# Nanobody designs against an Mth938-like domain-containing protein

The target was an Mth938-like domain-containing protein from Pseudomonadota.

Target sequence: MGMQITQHKPDTPFVIRGYDERSVRLPERELTASFILSAEQLIEDWPPRQVTDLTLDSLAPVFERQPEVVILATGARAIFPRAQLRAEFGSRGIGLEVMAIGAACRTFNVLVSEGRRAVIAVLFP

Starting nanobody, numbered sequentially rather than by an antibody scheme: QVQLQESGGGLVQAGGSLRLSCAAAGRTVSSLNMGWFRQAPGKEREFVGTMISLTGYTYYADSVKGRFIISRDNAKNTVYLQMNSLKPEDTAVYYCAARDFGRGRGGGFDYWGQGTQVTVSS

The two are predicted to dock like this:
């Protein structure tokens, strides 16, 4: 199953409206599979389901957004990627924050409201 | 515009220590993602470590983790690379780099210093 990409109008950034352990709600849709979201772009059906699934290839859409920081939501608690993968963020000058889903969604909304270049990546099983 | 100048390189014996400095002008180091890279003769430039402005976290390449420490002094607008337990394999030109998130900037590190030579003898 391939990823789906939705672009957003420049002046109407994506905003997360709600969340729980199994879903994240945007204004006109509900996301129940892993996804990548920035102010301008939504990528649905992102293949990784857990932190250990993450690879450079699966993170390419994240890196292509050239974010200041990536917020990785790993479910109910923070689960950190392996050191080699974390270094890939560092070598690109990209920050990585790992959080439970609620904190991740709230942090993403704050950063977007401040005009920061944030990406949230959410893993759902 | 950001200008970066490395200093503190030199010749050191294996097992020794050396501290590199990267003085910045134009922007404060606390507002930039600051990185260190190195390039040995005939090899591609490789990542050494970075300090992320937003979080304060530091990230290191596996080859230097536990031996190298990045720190900063905001009053002097300077970032440091403390290199401990040096090995001949650490011999390289070391570059300071900065990533600015200003409008229109792309990915990766945007500003680079001229480099400082570190030579580790056995």
């Amino acid at each position: 199953m391939g990823m789906q990409i939705t672009q957003h109008k420049p002046d109407t950034p994506f905003v997360i409206r709600g969340y729980d352990e199994r879903s994240v709600r945007l204004p006109e849709r509900e996301l129940t599979a892993s996804f990548i979201l920035s102010a301008e772009q939504l990528i649905e059906d992102w293949p990784p389901r857990q932190v250990t699934d993450l690879t450079l290839d699966s993170l390419a859409p994240v890196f292509e957004r050239q974010p200041e920081v990536v917020i990785l939501a790993t479910g109910a608690r923070a689960i950190f990627p392996r050191a080699q993968l974390r270094a890939e963020f560092g070598s690109r000058g990209i920050g990585l924050e790992v959080m439970a889903i609620g904190a991740a969604c709230r942090t993403f909304n704050v950063l977007v409201s401040e005009g920061r270049r944030a990406v949230i990546a959410v893993l759902f099983p | 515009q950001v200008q970066l100048q490395e200093s503190g390189g030199g010749l050191v014996q294996a097992g020794g220590s050396l501290r590199l400095s990267c003085a910045a002008a134009g922007r404060t180091v606390s507002s930039l993602n600051m990185g260190w890279f190195r390039q040995a003769p005939g090899k591609e430039r490789e990542f050494v470590g970075t300090m992320i402005s937003l979080t304060g976290y530091t990230y290191y390449a596996d080859s230097v983790k536990g031996r190298f420490i990045i720190s900063r002094d905001n009053a002097k607008n300077t970032v440091y690379l403390q290199m401990n337990s040096l090995k001949p394999e650490d011999t390289a030109v070391y570059y300071c780099a900065a990533r600015d998130f200003g409008r229109g900037r792309g990915g990766g590190f945007d500003y680079w210093g001229q480099g400082t030579q570190v030579t580790v003898s056995s």

All structures and outcomes here were computed, and no binding was measured.

## The CDR loops along the target's G93 strand

The first design combined Y59->F in CDR2 with F101->I in CDR3, and predicted affinity fell sharply. The binder's Y59 had hydrogen-bonded to the backbone of target L96, while F101 lay against target E68. Phenylalanine lacks tyrosine's hydroxyl, and isoleucine offers no flat ring, so either edit could have hurt. The new complex was too uncertain to tell which, and the starting sequence remained the working design.

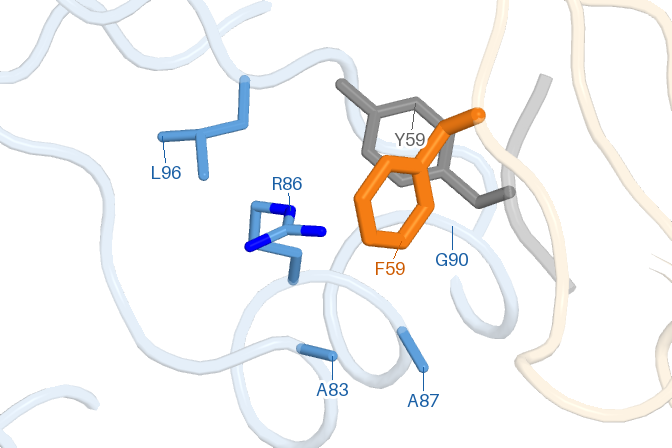
Y59->F beside target R86, A87, G90 and L96, with the old side chain in gray, the new one in orange and target residues in blue. Throughout, dashed lines are the polar contacts of just the one model drawn; only those that persist from model to model count as bonds in the text.

Pairing I52->L in CDR2 with G107->A in CDR3 also brought a large drop in predicted affinity. The binder's I52 had rested on target G95, in a strand, whereas G107 only grazed target Q66. A glycine leaves the backbone exposed, so the fit over G95 may depend on exactly where a side chain branches. Alanine might equally have restricted the CDR3 loop. No reliable binding mode emerged to settle the matter.

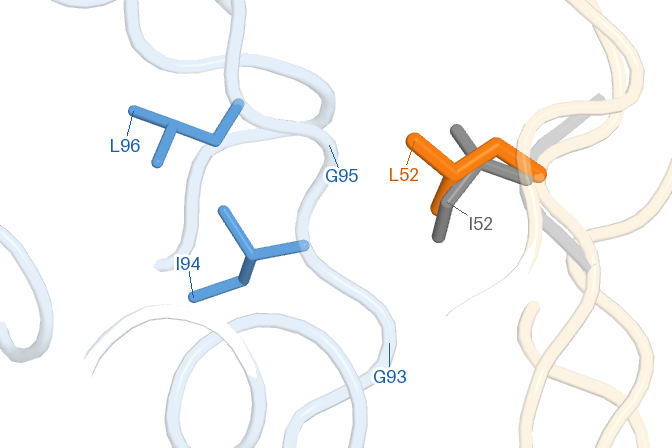
I52->L overlaid on the working design's pose, near target G93, I94, G95 and L96.

I52->L was next tried with Y59->V, and again predicted affinity fell steeply. This pair altered the side chain over target G95 and removed the group that had bonded to target L96. The nanobody could not be placed with any certainty, so neither loss could be singled out.

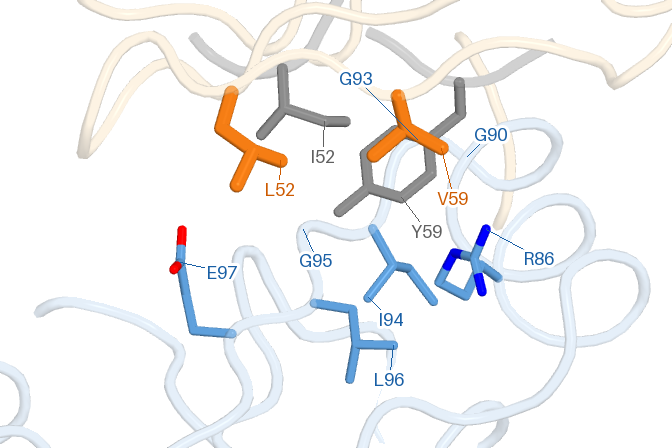
I52->L and Y59->V with target R86, G90 and the stretch from G93 to E97.

With I52->L and R99->N together, predicted affinity was far below that of the working design. The binder's R99, in CDR3, had hydrogen-bonded to the backbone of target Q66, P67 and G93 and leaned on G93. Asparagine is probably too short to span those sites, though there was no trustworthy complex to inspect. Leucine at 52 was common to these large falls, which made it suspect, but it was never tested alone. None of these edits was kept.

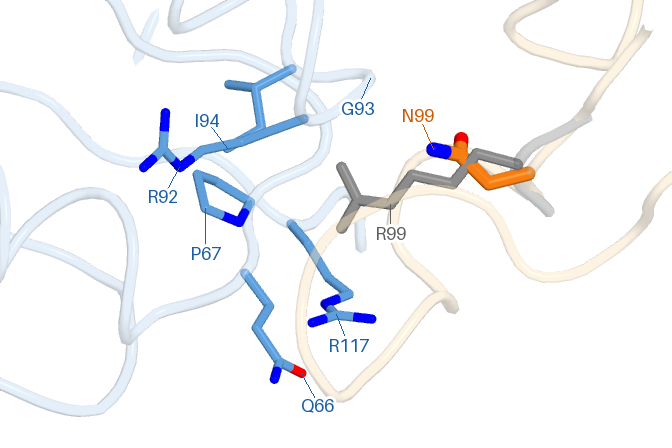
R99->N overlaid on the working design's pose, among target Q66, P67, R92, G93, I94 and R117.

## The G90 helix and the loop around E68

Y59->I in CDR2 came with R105->G in CDR3, and predicted affinity rose. The binder's I59 gave up the bond to target L96 and settled against G90 in the target's helix, while binder T50 gained a hydrogen bond to the G90 backbone. Tyrosine's bond was therefore dispensable, at least in this combination. At 105, arginine had brushed target Q66 and R117, and glycine brushed only Q66. Closer packing on the helix and the removal of a positive charge near R117 were both plausible causes. Both edits entered the working design.

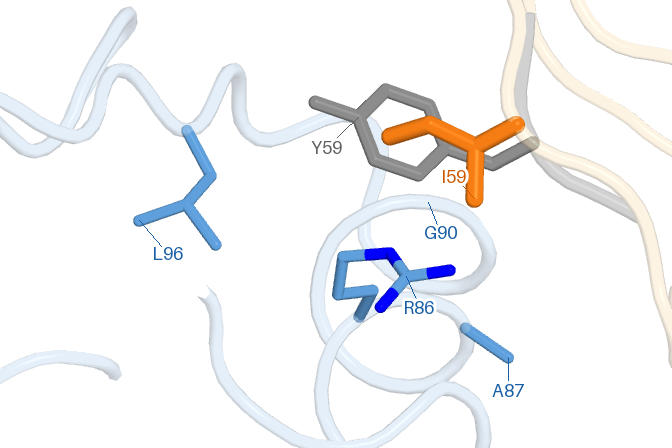
Y59->I near target R86, A87, G90 and L96.

On its own, F101->W lowered predicted affinity greatly. The binder's phenylalanine had packed against E68 in a target loop, and with tryptophan the position of the whole nanobody became uncertain. Since nothing else changed, the loss belonged to this edit. I would infer that the larger ring did not fit beside the loop.

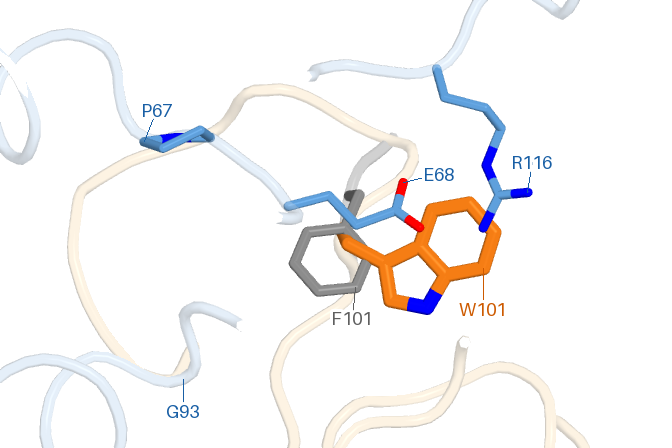
F101->W beside target P67, E68, G93 and R116.

The design carrying N33->H in CDR1 and R99->K in CDR3 suffered a large fall in predicted affinity. Both binder residues had hydrogen-bonded to the backbone of target G93, and R99 had also reached Q66 and P67. Lysine keeps the charge but lacks arginine's broad, planar array of donors, and histidine is bulkier than asparagine. Either could have disturbed this network, but the complex was too poorly defined to show how.

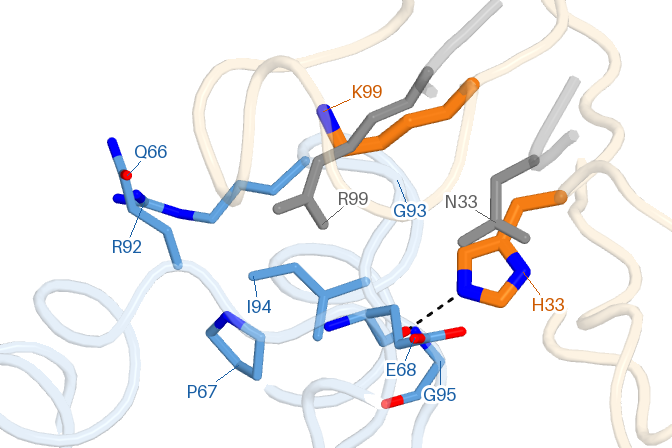
N33->H and R99->K with target Q66 to E68 and R92 to G95.

When L54->Y in CDR2 was combined with F101->I, predicted affinity fell. The binder's L54 had packed on target V69, whereas tyrosine lay against L111 and R116, perhaps because its ring could not occupy the same spot. I101 still contacted target E68, so isoleucine there was compatible with a defined complex, although it may have contributed to the decline.

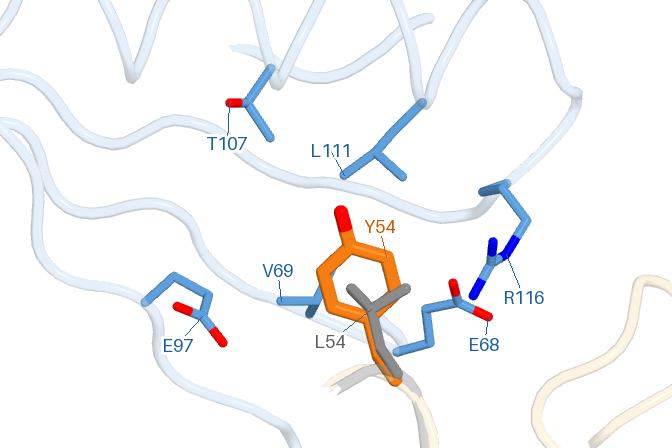
L54->Y among target E68, V69, E97, T107, L111 and R116.

A pair of CDR3 edits, F101->E and F109->S, sent predicted affinity far down. The binder's F101 had covered target E68, and F109 had covered target R92 and G93. Glutamate would bring a negative charge toward E68, and serine would strip away most of the packing surface at 109. Both explanations remained inferences, as no dependable arrangement was found. The working design still carried only I59 and G105 as changes.

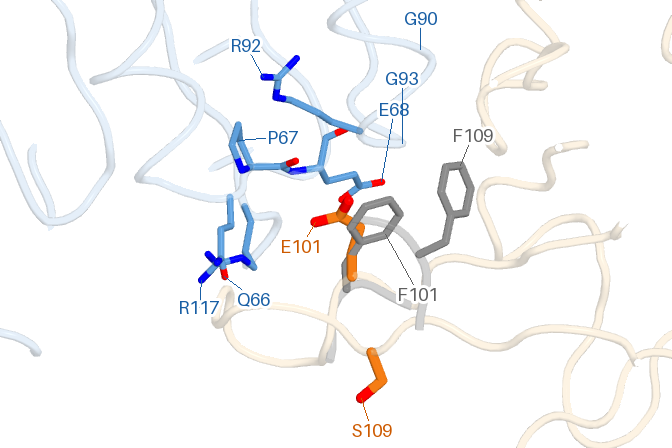
F101->E and F109->S overlaid on the working design's pose, near target Q66 to E68, G90, R92, G93 and R117.

## The rim near R86 and E97, and the CDR3 loop

The single CDR2 edit Y57->A produced a large rise in predicted affinity. Neither the binder's tyrosine nor the alanine replacing it made a lasting contact with the target, so the contacts did not explain the gain. Removing the ring may have let CDR2 sit more comfortably, but that is conjecture. A57 was carried forward.

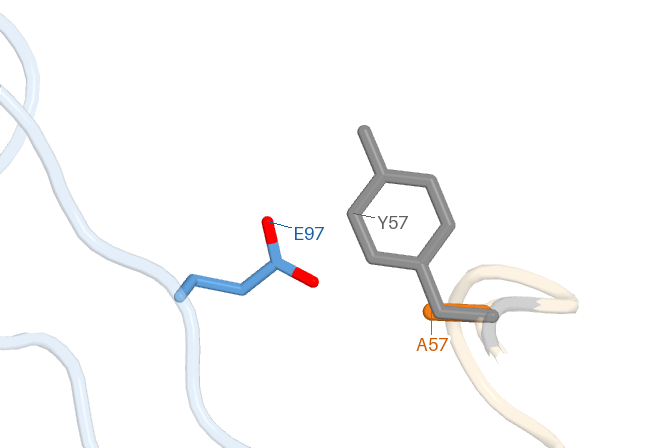
Y57->A with target E97.

Predicted affinity fell with I59->D in CDR2 and G108->S in CDR3. The binder's D59 left target G90 to pack and form a salt bridge with R86, while position 108 only skimmed target R92 before and after. Elsewhere, binder N33 gained a bond to the backbone of target E68, the F101 backbone bonded to R117, and F109 reached S91. However, binder T50 lost its bond to G90, and T55 came off target E97. The interface seemed to have shifted, with the new polar contacts failing to repay what was lost. Neither edit was kept.

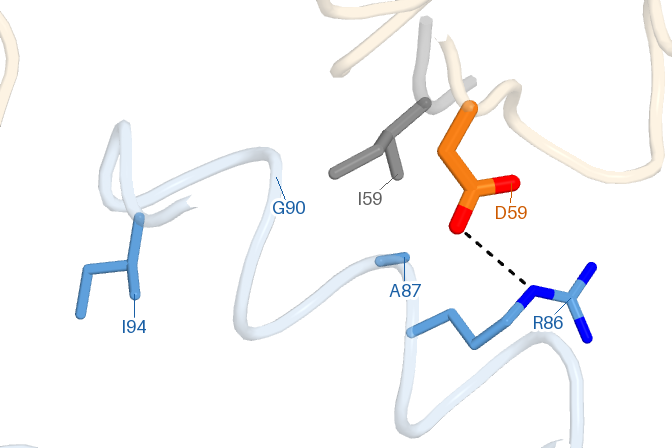
I59->D beside target R86, A87, G90 and I94.

G102->S in CDR3 left predicted affinity essentially unchanged. This binder position had no persistent target contact with either residue, which fitted its tolerance of a small polar side chain. The working design kept glycine.

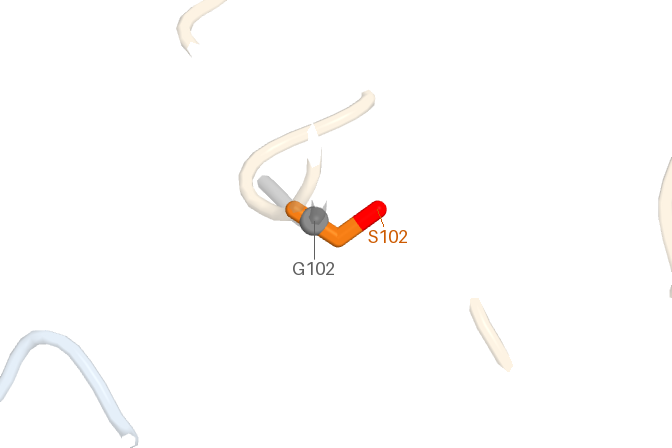
G102->S, with no target residue close enough to be drawn.

Two CDR2 edits, A57->R and I59->V, together raised predicted affinity. Where alanine had made no steady contact, the binder's R57 packed against target E97 and formed a salt bridge with it. V59 traded isoleucine's packing on G90 for light contact with target R86, A87 and G90. The salt bridge was the more obvious explanation, though the edits were not separated. Position 57 could evidently hold a long side chain, so tyrosine's drawback was probably not size alone. Both edits joined the working design.

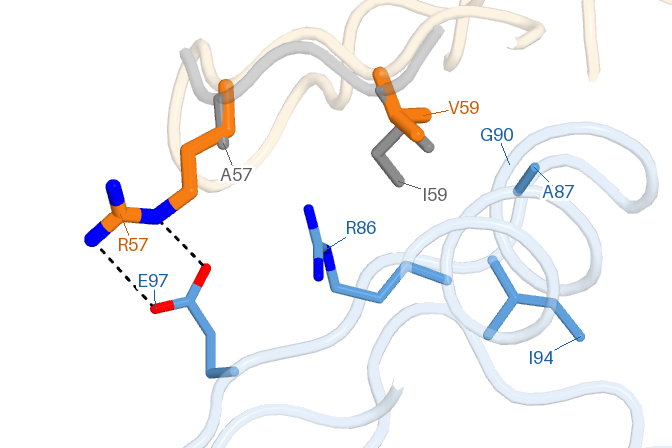
A57->R and I59->V with target R86, A87, G90, I94 and E97.

## CDR2 over V69, L111 and G95

L54->T alone caused a steep fall in predicted affinity. By this point the binder's L54 packed on both V69 and L111 of the target. Threonine reached neither and made only glancing contact with E68 and R116, while binder F109 lost its packing on target R92. A short, polar side chain was probably unable to cover this hydrophobic patch.

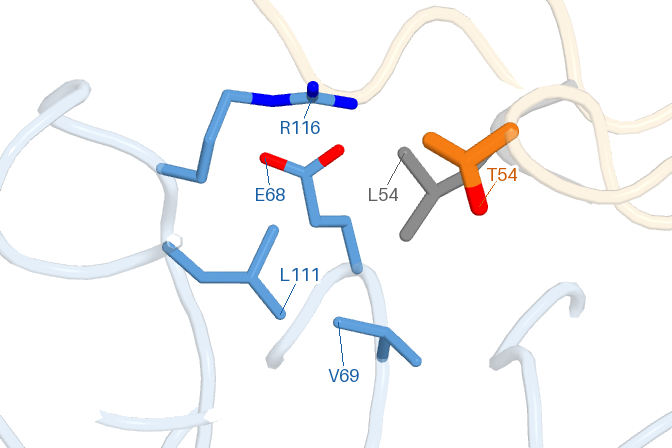
L54->T among target E68, V69, L111 and R116.

Next door, T55->I lowered predicted affinity. The binder's T55 had packed on target E97, and isoleucine kept that contact while adding G95. Binder I52 also gained contacts with target G93 and I94, and L54 with E68. The added packing did not account for a decline. Possibly threonine's hydroxyl suited the charged surroundings of E97 better, and T55 was retained.

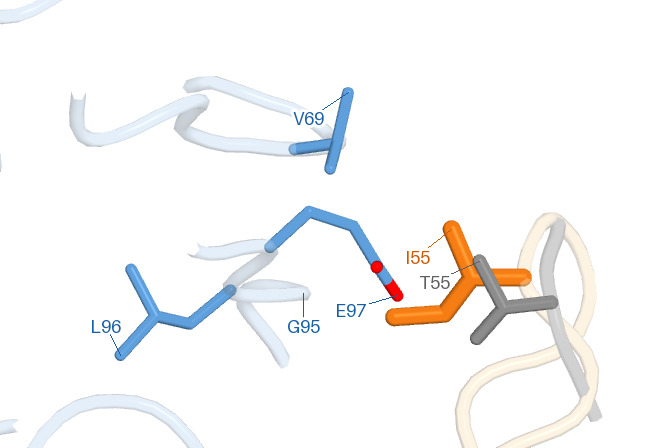
T55->I near target V69, G95, L96 and E97.

With T50->A and L54->E, both in CDR2, predicted affinity dropped a long way. The binder's A50 still packed on target G90 but could not make threonine's hydrogen bond. E54 abandoned target V69 and L111 to pack and form a salt bridge with R116, which also put it near the like-charged E68. Binder V59 gained packing on target R86 and R99 a bond to the R92 backbone, while F109 lost R92. The edits were not isolated, but every replacement of L54 had lost the V69 contact and fared worse, suggesting that leucine's fit mattered.

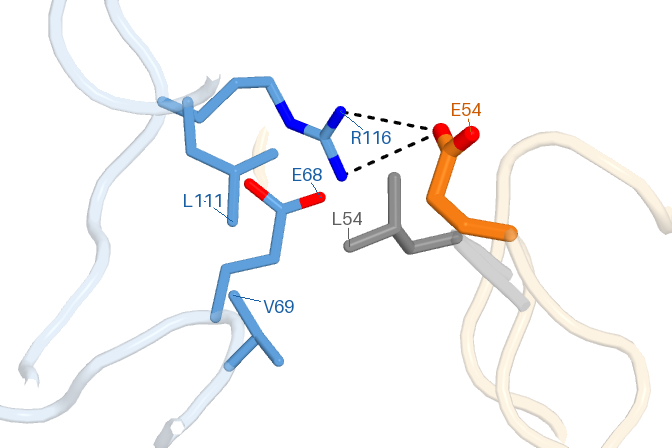
L54->E beside target E68, V69, L111 and R116.

## The interface as a whole

The best design overall was the one that introduced R57 and V59. It differed from the start by Y57->R, Y59->V and R105->G, with a far higher predicted affinity and a confidently modelled interface.

Final sequence: QVQLQESGGGLVQAGGSLRLSCAAAGRTVSSLNMGWFRQAPGKEREFVGTMISLTGRTVYADSVKGRFIISRDNAKNTVYLQMNSLKPEDTAVYYCAARDFGRGGGGGFDYWGQGTQVTVSS

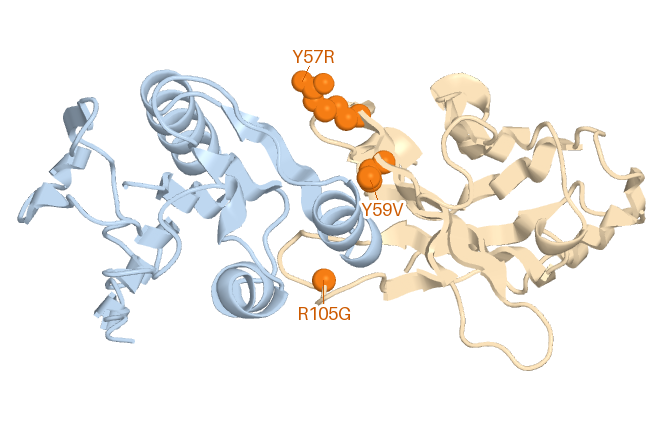
The final complex, with the target in pale blue, the binder in pale orange and the side chains that differ from the start as orange spheres.

The predictions favored a binder that read the target's exposed backbone and covered its glycines. Binder N33 and R99 bonded to the backbone around target G93, with R99 extending to Q66 and P67, and T50 bonded to G90. Binder I52 lay over G95, F109 over S91 to G93, and the framework's F37 and F47 against the helix around S91. Edits to N33, T50, I52, R99 and F109 all came in losing pairs, so the case for keeping each was suggestive rather than isolated.

Single edits gave firmer support for leucine at binder position 54, on target V69 and L111, threonine at 55, beside E97, and phenylalanine rather than tryptophan at 101, against E68. At 57, alanine was strongly favored over tyrosine, and the best design placed arginine there to pair with E97. It also had a compact hydrophobic residue at 59 and glycine at 105.

The changes to avoid, on these predictions, were a shorter, aromatic or charged residue at 54, extra bulk at 55 or 101, and disruption of the backbone hydrogen bonds around G90 and G93. Salt bridges to target R86 or R116 appeared only in designs that gave up existing contacts and lost predicted affinity, whereas the bridge to E97 came with the central contacts intact.